How a Nanobody Meets Translation Initiation Factor IF-1

The surface covered here is a greasy strip with acid beside it. On the target, translation initiation factor IF-1 from Chlorobium luteolum, strand isoleucines lie near a loop carrying a proline and a tyrosine, with glutamates close by. The binder is a nanobody, a single antibody domain that reaches out with three loops, CDR1, CDR2 and CDR3. The structures and every effect on binding described here come from computation, not from laboratory tests.

Target sequence: MAKEEAIEIEGVILEALPNAQFKVKLENSLEVLAHVSGKIRMHYIRILPGDKVKVQISPYDISKGRITYRYK

Starting binder, the first reference: QVQLVQSGGGLVQAGGSLRLSCAASVRLSRIFYMGWYRQAPGKQRELVADIFIVGATIYADSGKGRFTISRDNAKNTVYLQMNRLKPEDTAVYYCHALLLGSSGEKAWGQGTQVTVSS

Co-folded model of the target and the binder:
């Protein structure tokens, strides 16, 4: 499956959505719906519009992503 | 490392058309997305268009409706068809790619000048 081929790409949070989802504009301007990783949740990292993040995306389903890191 | 070799470009009258080509040294199936950025003198580099491995495309507003990105997997080549060119499209156009793989390797082409005269 594509999990071993997941791509990490940088983006900026555009909007917070219900159920810990976010609209993210990636560095190539693609907009994706992303949820936070378990690591982000375990450390109670708050994510707000304008934050820079890393998003993990399957190359075979580019509509969705997973936020794995928030830059300071 | 992956090499991207650009061709096309040049001088064209406003309203004219050009097709840019970018050939990759690897199969396009190893590339997550490939496309173009452009940079005019005194301006920041900006996205023009990308095509993803799944075939989806994105376009910057500046070229929306006028530019079309496409690919030929057999030739490992991506094309940017630019129609109804305007003097504002004058810039150096850089092909770029993000490869599959955990390292997120990026490649850039050498750049090609597009000049649109009024």
């Amino acid at each position: 499956m594509a999990k071993e081929e997941a791509i990490e790409i940088e983006g900026v949070i555009l909007e917070a959505l219900p159920n810990a989802q976010f609209k993210v504009k990636l560095e190539n301007s693609l907009e994706v719906l992303a949820h936070v990783s378990g690591k982000i949740r375990m450390h109670y990292i708050r994510i707000l519009p304008g934050d820079k993040v890393k998003v993990q995306i399957s190359p075979y389903d580019i509509s969705k992503g997973r936020i794995t890191y928030r830059y300071k | 490392q992956v090499q991207l070799v650009q061709s096309g470009g040049g001088l064209v009258q406003a309203g004219g058309s050009l097709r840019l080509s970018c050939a990759a040294s690897v199969r396009l199936s190893r590339i997550f997305y490939m496309g173009w950025y452009r940079q005019a003198p005194g301006k920041q580099r900006e996205l023009v268009a990308d095509i993803f491995i799944v075939g989806a495309t994105i376009y910057a507003d500046s070229g929306k409706g006028r530019f079309t990105i496409s690919r030929d997997n057999a030739k490992n080549t991506v094309y940017l068809q630019m129609n109804r060119l305007k003097p504002e499209d004058t810039a150096v156009y850089y092909c770029h790619a993000l490869l599959l793989g955990s390292s997120g390797e990026k490649a850039w082409g050498q750049g090609t000048q597009v000049t649109v005269s009024s």

Residues are numbered sequentially along each chain. In the starting model, binder residues F32, F52, I53, V54 and L100 cover target residues I7, L30, P59, Y60 and I62, while binder K106 forms a salt bridge with target E27. Each trial changes the current reference, and a change is carried forward only if the result replaces it.

Q: Trial 1 concerns V54 in the binder's CDR2, which rests against Y60 and I62 of the target. Could you give me your best estimate of whether V54→I strengthens, weakens or preserves binding?

A: Preserves it, by this estimate, so V54 stays in the reference. I54 touches the same two target residues. The extra carbon probably adds little where a small greasy side chain already fits.

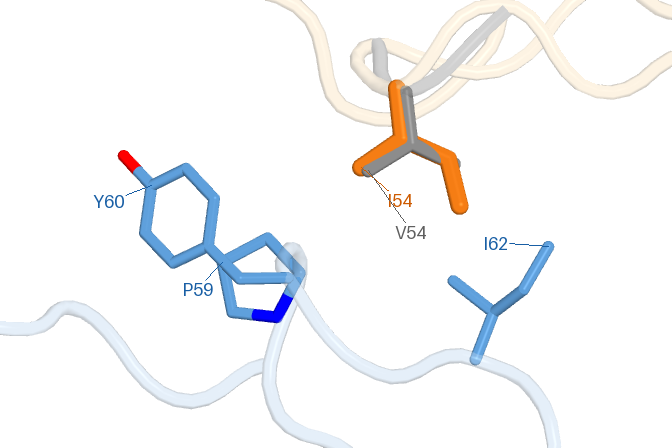
V54→I near target residues P59, Y60 and I62, with the old side chain gray, the new one orange and the target's residues blue. Only one of the repeated predictions is pictured each time, with dashes for its possible hydrogen bonds; a bond that most other predictions lack is treated as absent in the text.

Q: Trial 2 moves to F32 in CDR1, whose ring lies against target residues I7, P59 and I62. Were the binder to carry F32→Q, how would it fare relative to the reference?

A: Likely far worse, the model predicts, and F32 stays. No reliable placement emerges for Q32, so its contacts can't be read. A plausible reason is that a polar amide is a poor substitute for an aromatic ring among greasy neighbors.

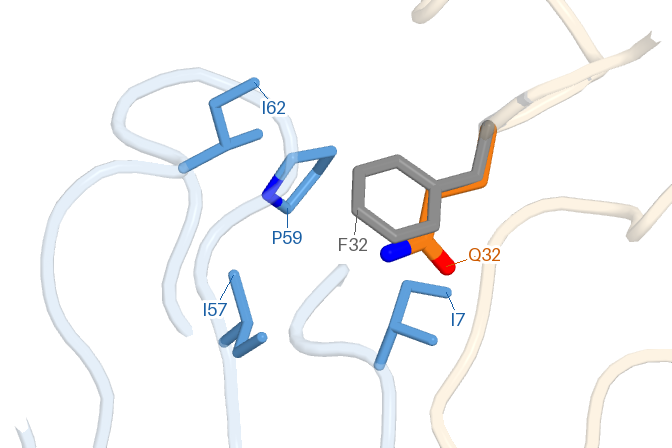
F32→Q, laid onto the earlier design's pose, near target residues I7, I57, P59 and I62.

Q: Trial 3 keeps the same position but offers a larger ring, F32→W. F32 still covers I7, P59 and I62 of the target. Does this version have improved binding compared with the reference?

A: No, predicted binding is on a par, and F32 remains. W32 keeps all three contacts and adds target residues I9 and I57, but binder Y37 loses its hydrogen bond to the backbone of target E27. The gains and the loss may roughly cancel.

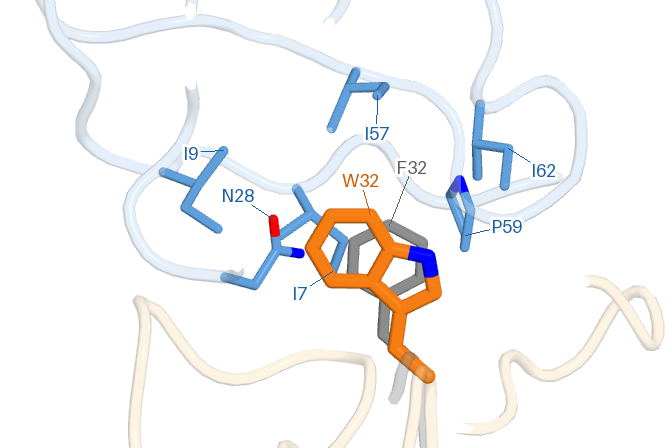
F32→W near target residues I7, I9, N28, I57, P59 and I62.

Q: Trial 4 turns to D50 in CDR2, which makes only slight contact with target N28. Would swapping the reference for the D50→G variant improve our hit?

A: No, a setback, by prediction, and D50 stays. The model gives G50 no dependable position. Glycine has no side chain with which to reach polar N28, which may be part of the cost.

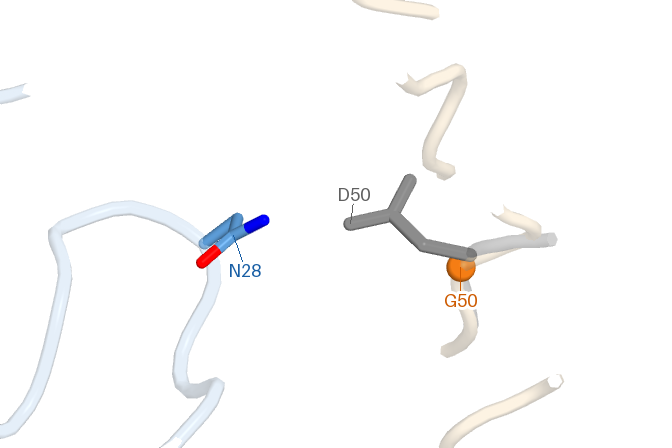
D50→G near target residue N28.

Q: Trial 5 takes K106 in CDR3, which holds target E27 through a salt bridge. Would K106→L likely compromise the hold of the binder on the target?

A: Yes, the hold is predicted to weaken, so K106 stays. L106 has no trustworthy modelled pose. Leucine carries no charge, so it cannot answer the glutamate as lysine does, and that is the likely reason.

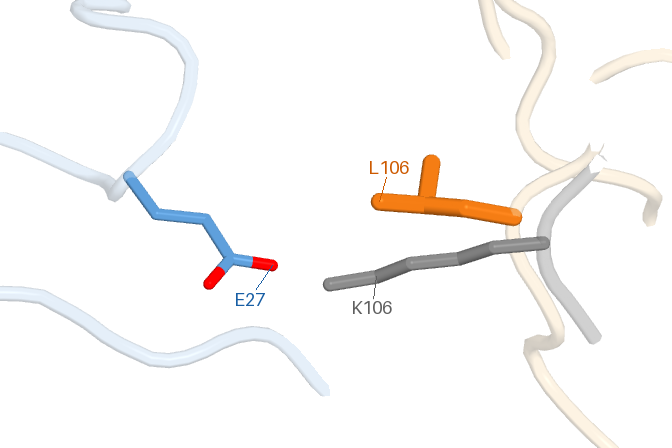
K106→L near target residue E27.

Q: Trial 6 changes F52 in CDR2, which sits against L30 and I62 of the target. Would the F52→M variant be preferred over the reference?

A: Yes, it is predicted to bind better, and M52 enters the new reference. M52 touches the same two target residues. Elsewhere, binder D50 gains a hydrogen bond to target N28, and binder L98 now meets target I9. Perhaps the slimmer, flexible methionine lets its neighbors settle closer.

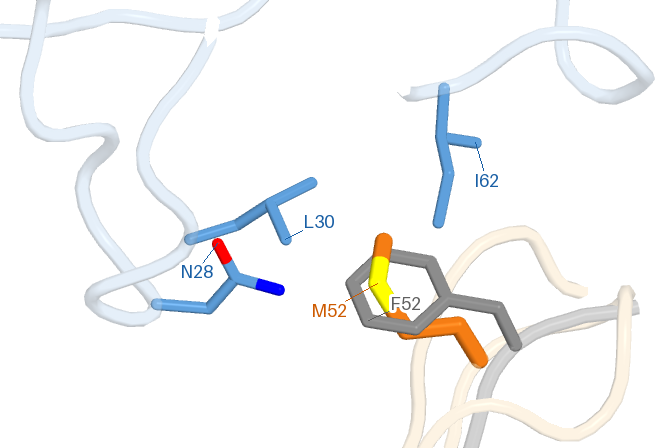
F52→M near target residues N28, L30 and I62.

Q: Trial 7, on the reference with M52, looks at S102 in CDR3, which has no lasting contact with the target. Could you estimate whether S102→R strengthens, weakens or preserves binding?

A: Preserves it, by this estimate, and S102 stays. R102 gains a hydrogen bond to target E5, but through its backbone. The model shows no salt bridge from the new positive charge, which may be why little changes.

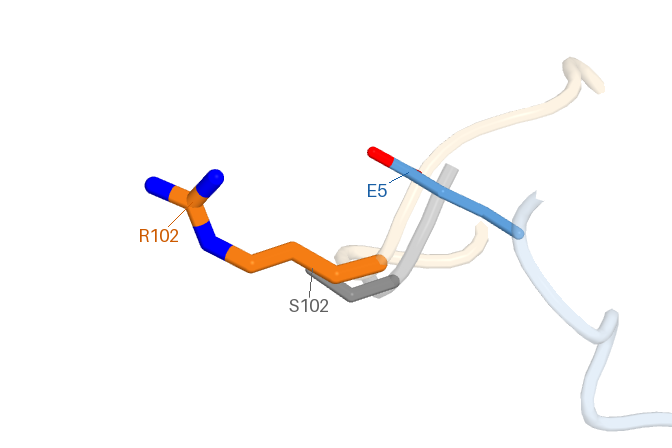
S102→R near target residue E5.

Q: Trial 8 shortens L100 in CDR3, which lies against target P59. How would the binder fare with L100→A?

A: Likely far worse than the reference, in the model's view, so L100 stays. A100 cannot be placed with confidence. Alanine is much smaller, and it probably leaves the proline poorly covered.

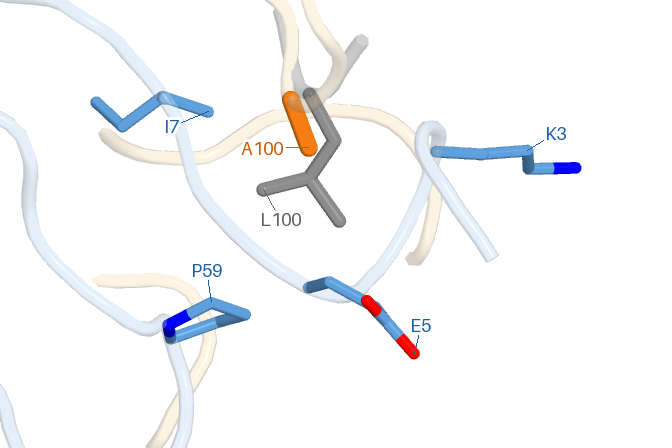
L100→A near target residues K3, E5, I7 and P59.

Q: Trial 9 replaces R30 in CDR1, which only grazes target E5. Compared with the reference, has the R30→P version improved binding?

A: No, predicted binding has declined, and R30 is kept. P30 has no steady contact with the target, and binder D50 loses its hydrogen bond to target N28. Losing a positive charge near a glutamate may also hurt.

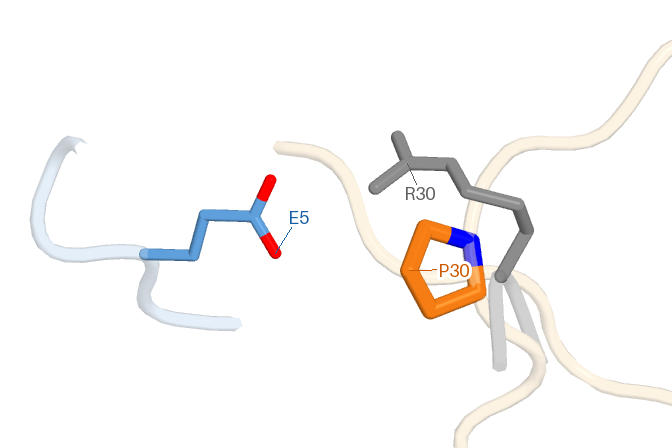
R30→P near target residue E5.

Q: Trial 10 strips the side chain from L99 in CDR3, which brushes target I7. Would the L99→G variant improve our hit?

A: No, a predicted setback, and L99 stays. G99 still brushes I7, but the losses lie elsewhere: binder D50 and I58 both let go of target N28, and binder L98 leaves target I9. Glycine's flexibility may loosen the loop.

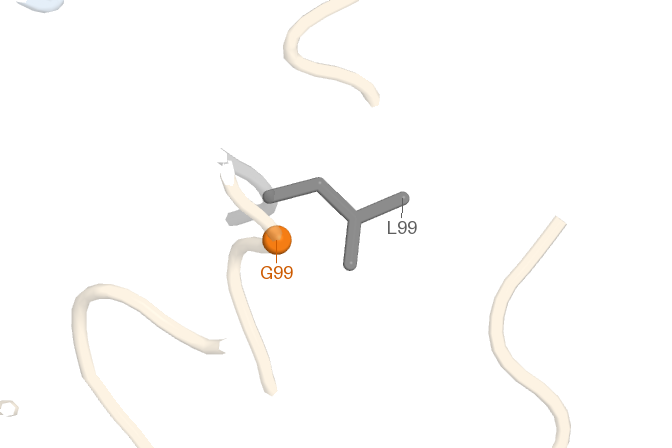
L99→G, with no target residue close enough to be drawn.

Q: Trial 11 makes a small change at the neighboring L98 in CDR3, which touches target I9. Would L98→I likely compromise the hold?

A: Yes, and the predicted loss is large, so L98 stays. I98 has no reliable pose, and the contacts do not explain the size of the drop. Both residues are greasy and equal in size, so the different branching of isoleucine is one possible cause.

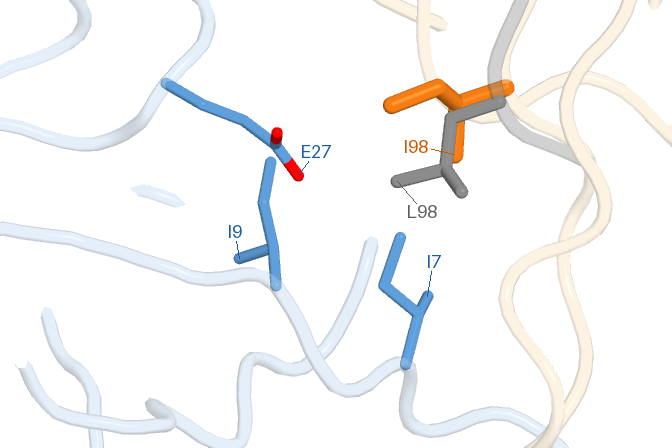
L98→I near target residues I7, I9 and E27.

Q: Trial 12 returns to F32 in CDR1, still set against I7, P59 and I62 of the target. Would the F32→S variant be preferred over the reference?

A: No, the reference is predicted to bind far better, and F32 stays. S32 has no settled placement. Serine is small and polar, so it probably cannot fill the space that the ring covers.

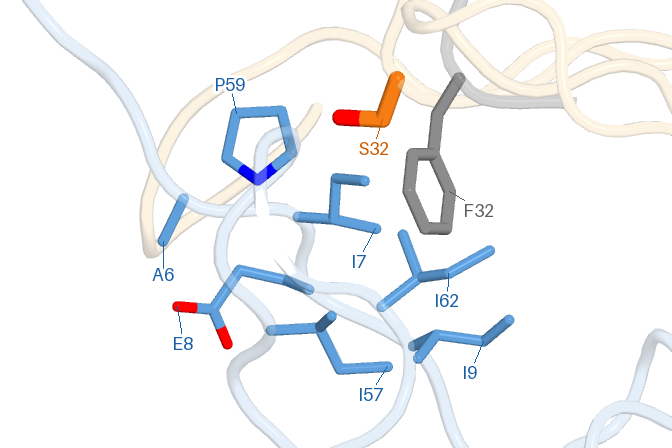
F32→S near target residues A6, I7, E8, I9, I57, P59 and I62.

Q: Trial 13 revisits V54 in CDR2, which in this reference rests on target I62. Does V54→M strengthen, weaken or preserve binding?

A: Weakens it, by this estimate, so V54 stays. M54 touches Y60 instead of I62, and binder I58 loses target residues N28 and S29. The longer side chain may simply fit less well here.

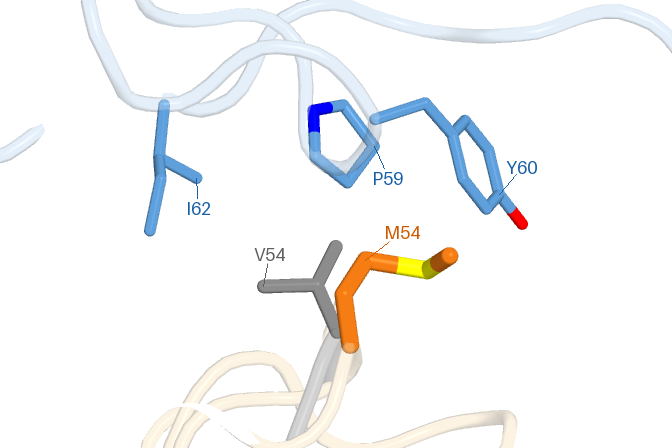
V54→M near target residues P59, Y60 and I62.

Q: Trial 14 puts a charge at L98 in CDR3, the residue that touches target I9. How would the binder fare with L98→R?

A: Likely better than the reference, by prediction, and R98 is carried forward alongside M52. R98 forms a hydrogen bond to the backbone of target E8 and a salt bridge with target E27. Binder I53 gains Y60, while Y33 loses I9 and I58 loses N28. Positive charge beside acid probably outweighs those losses.

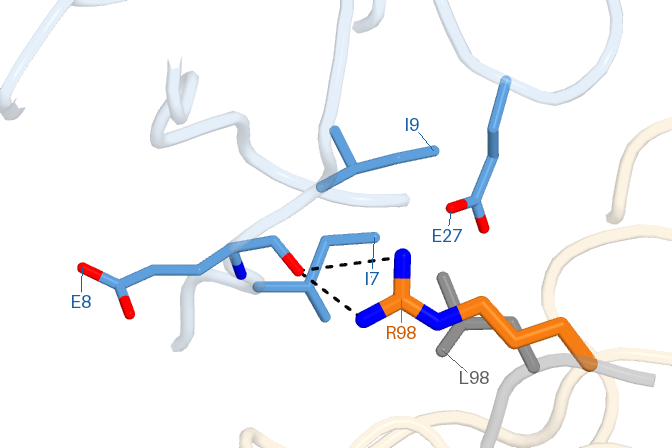
L98→R near target residues I7, E8, I9 and E27.

Q: Trial 15 enlarges L100 in CDR3, which covers target P59. Compared with the reference, has the L100→F version improved binding?

A: No, predicted binding has declined sharply, and L100 stays. F100 actually touches more of the target: E5, A6, I7 and P59. Yet binder D50 loses N28, I53 loses Y60 and I58 loses S29. The bulkier ring may push the neighboring contacts out of place.

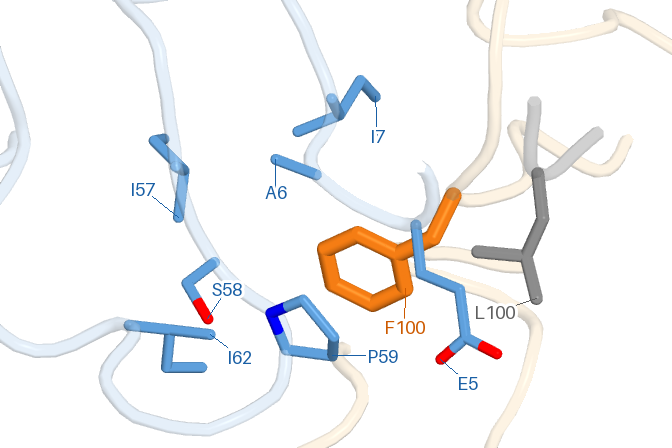
L100→F near target residues E5, A6, I7, I57, S58, P59 and I62.

Q: Trial 16 tries S102→R again, now with R98 in the reference. S102 in CDR3 only skims target E8. Would the swap improve our hit this time?

A: Yes, a predicted improvement, and R102 joins M52 and R98 in the new reference. R102 lies against target E8, pairs with it backbone to backbone and forms a salt bridge with it. R98 also gains contact with target I7. Opposite charges now meet, which probably helps.

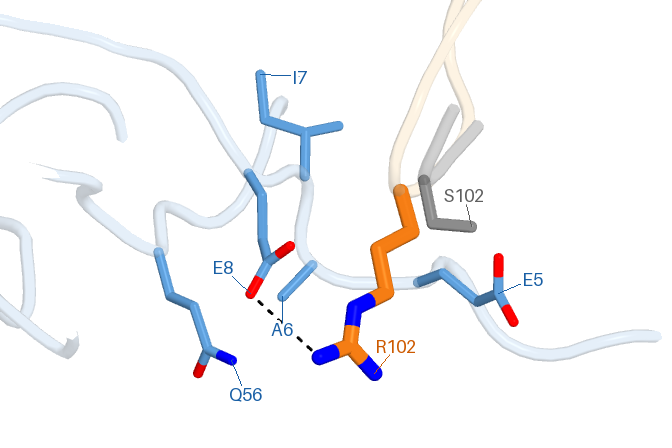
S102→R near target residues E5, A6, I7, E8 and Q56.

Q: Trial 17 adds a little bulk at A56 in CDR2, which lightly meets target I62. Would A56→T likely compromise the hold?

A: Unlikely; the predicted hold stays about the same, and A56 remains. T56 rests more firmly on I62, but one modest contact at this spot seems to count for little.

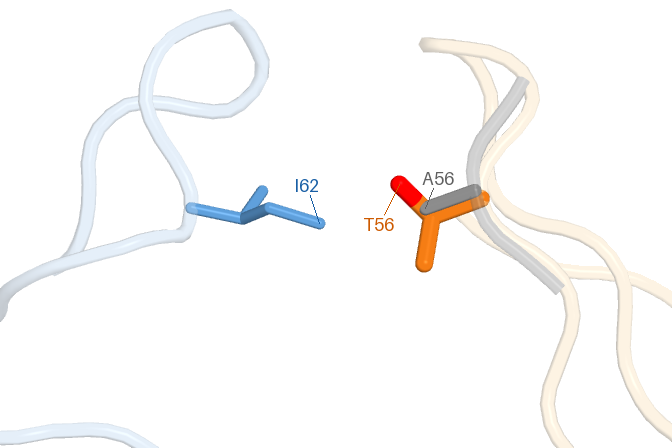
A56→T near target residue I62.

Q: Trial 18 gives a side chain to G101 in CDR3, which lies lightly against target residues E5 and I7. Would the G101→L variant be preferred over the reference?

A: No, the reference is predicted to bind better, and G101 stays. L101 has no steady contact with the target. R98 loses I7, and R102 loses both its backbone pairing with E8 and its packing there. The added bulk probably disturbs the loop that positions the two arginines.

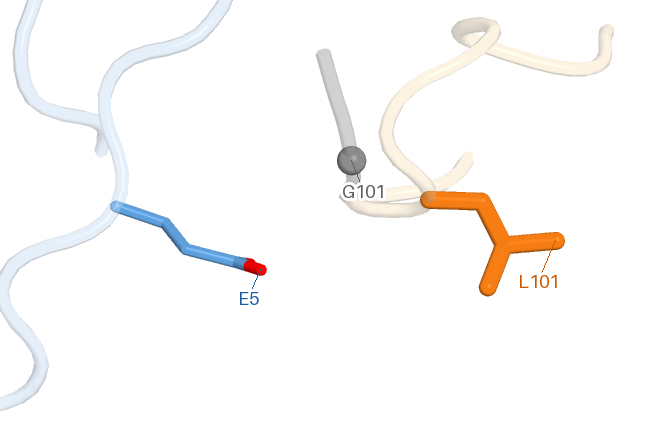
G101→L near target residue E5.

Q: Trial 19 trims S103 in CDR3, which makes no steady contact with the target. Does S103→A strengthen, weaken or preserve binding?

A: Preserves it, by this estimate, and S103 stays. A103 makes no steady contact either, so a small change facing no partner would be expected to matter little.

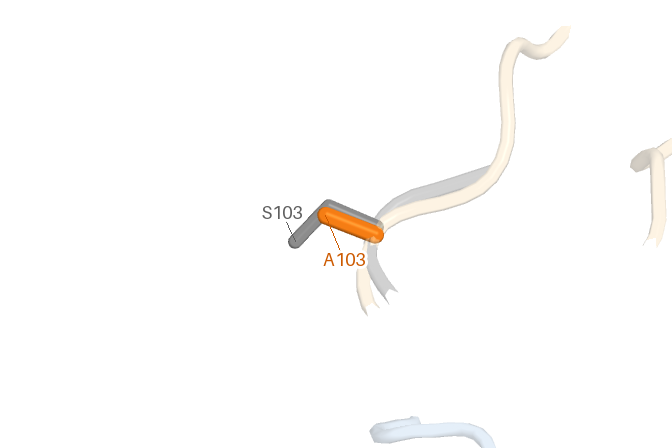
S103→A, with no target residue close enough to be drawn.

The best design is therefore the reference from trial 16, which differs from the start by F52→M, L98→R and S102→R. It is predicted to bind far better than the start, though the model is only moderately confident in its interface.

Final binder sequence: QVQLVQSGGGLVQAGGSLRLSCAASVRLSRIFYMGWYRQAPGKQRELVADIMIVGATIYADSGKGRFTISRDNAKNTVYLQMNRLKPEDTAVYYCHARLLGRSGEKAWGQGTQVTVSS

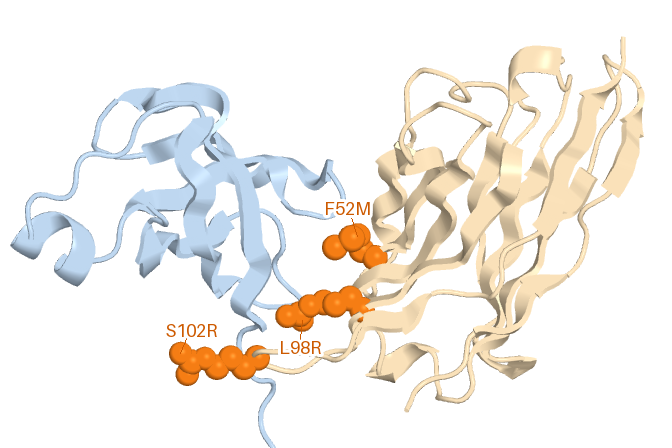
The whole final complex, with the target pale blue, the binder pale orange and the side chains that differ from the start shown as orange spheres.

So what does this target want from a binder? The predictions favor a greasy center with positive charge around it. Position 32 needs a large aromatic ring against target residues I7, P59 and I62; phenylalanine and tryptophan serve alike, while glutamine and serine fail badly. Position 100 favors leucine over P59, since both smaller alanine and larger phenylalanine cost a great deal. Position 54 accepts valine or isoleucine but not methionine, whereas position 52 prefers methionine to phenylalanine.

Around that center, the target's glutamates favor basic side chains. Lysine at 106 pairs with E27, and leucine there is worse. Arginine at 98 beats leucine, and isoleucine is far worse. It keeps its bond to the backbone of E8 in the final model, though its salt bridge with E27 no longer appears there. Arginine at 102 helps only once R98 is present, so its value seems to depend on context.

Avoid glycine at 50 and 99, proline at 30 and leucine at 101. Each was tried only once, so these are tentative warnings. Positions 56 and 103 tolerate the small changes tried. The broader lesson is that more contacts need not mean a better prediction: F100 touches more of the target and still fares far worse, so a new side chain has to be judged by what its neighbors lose as well.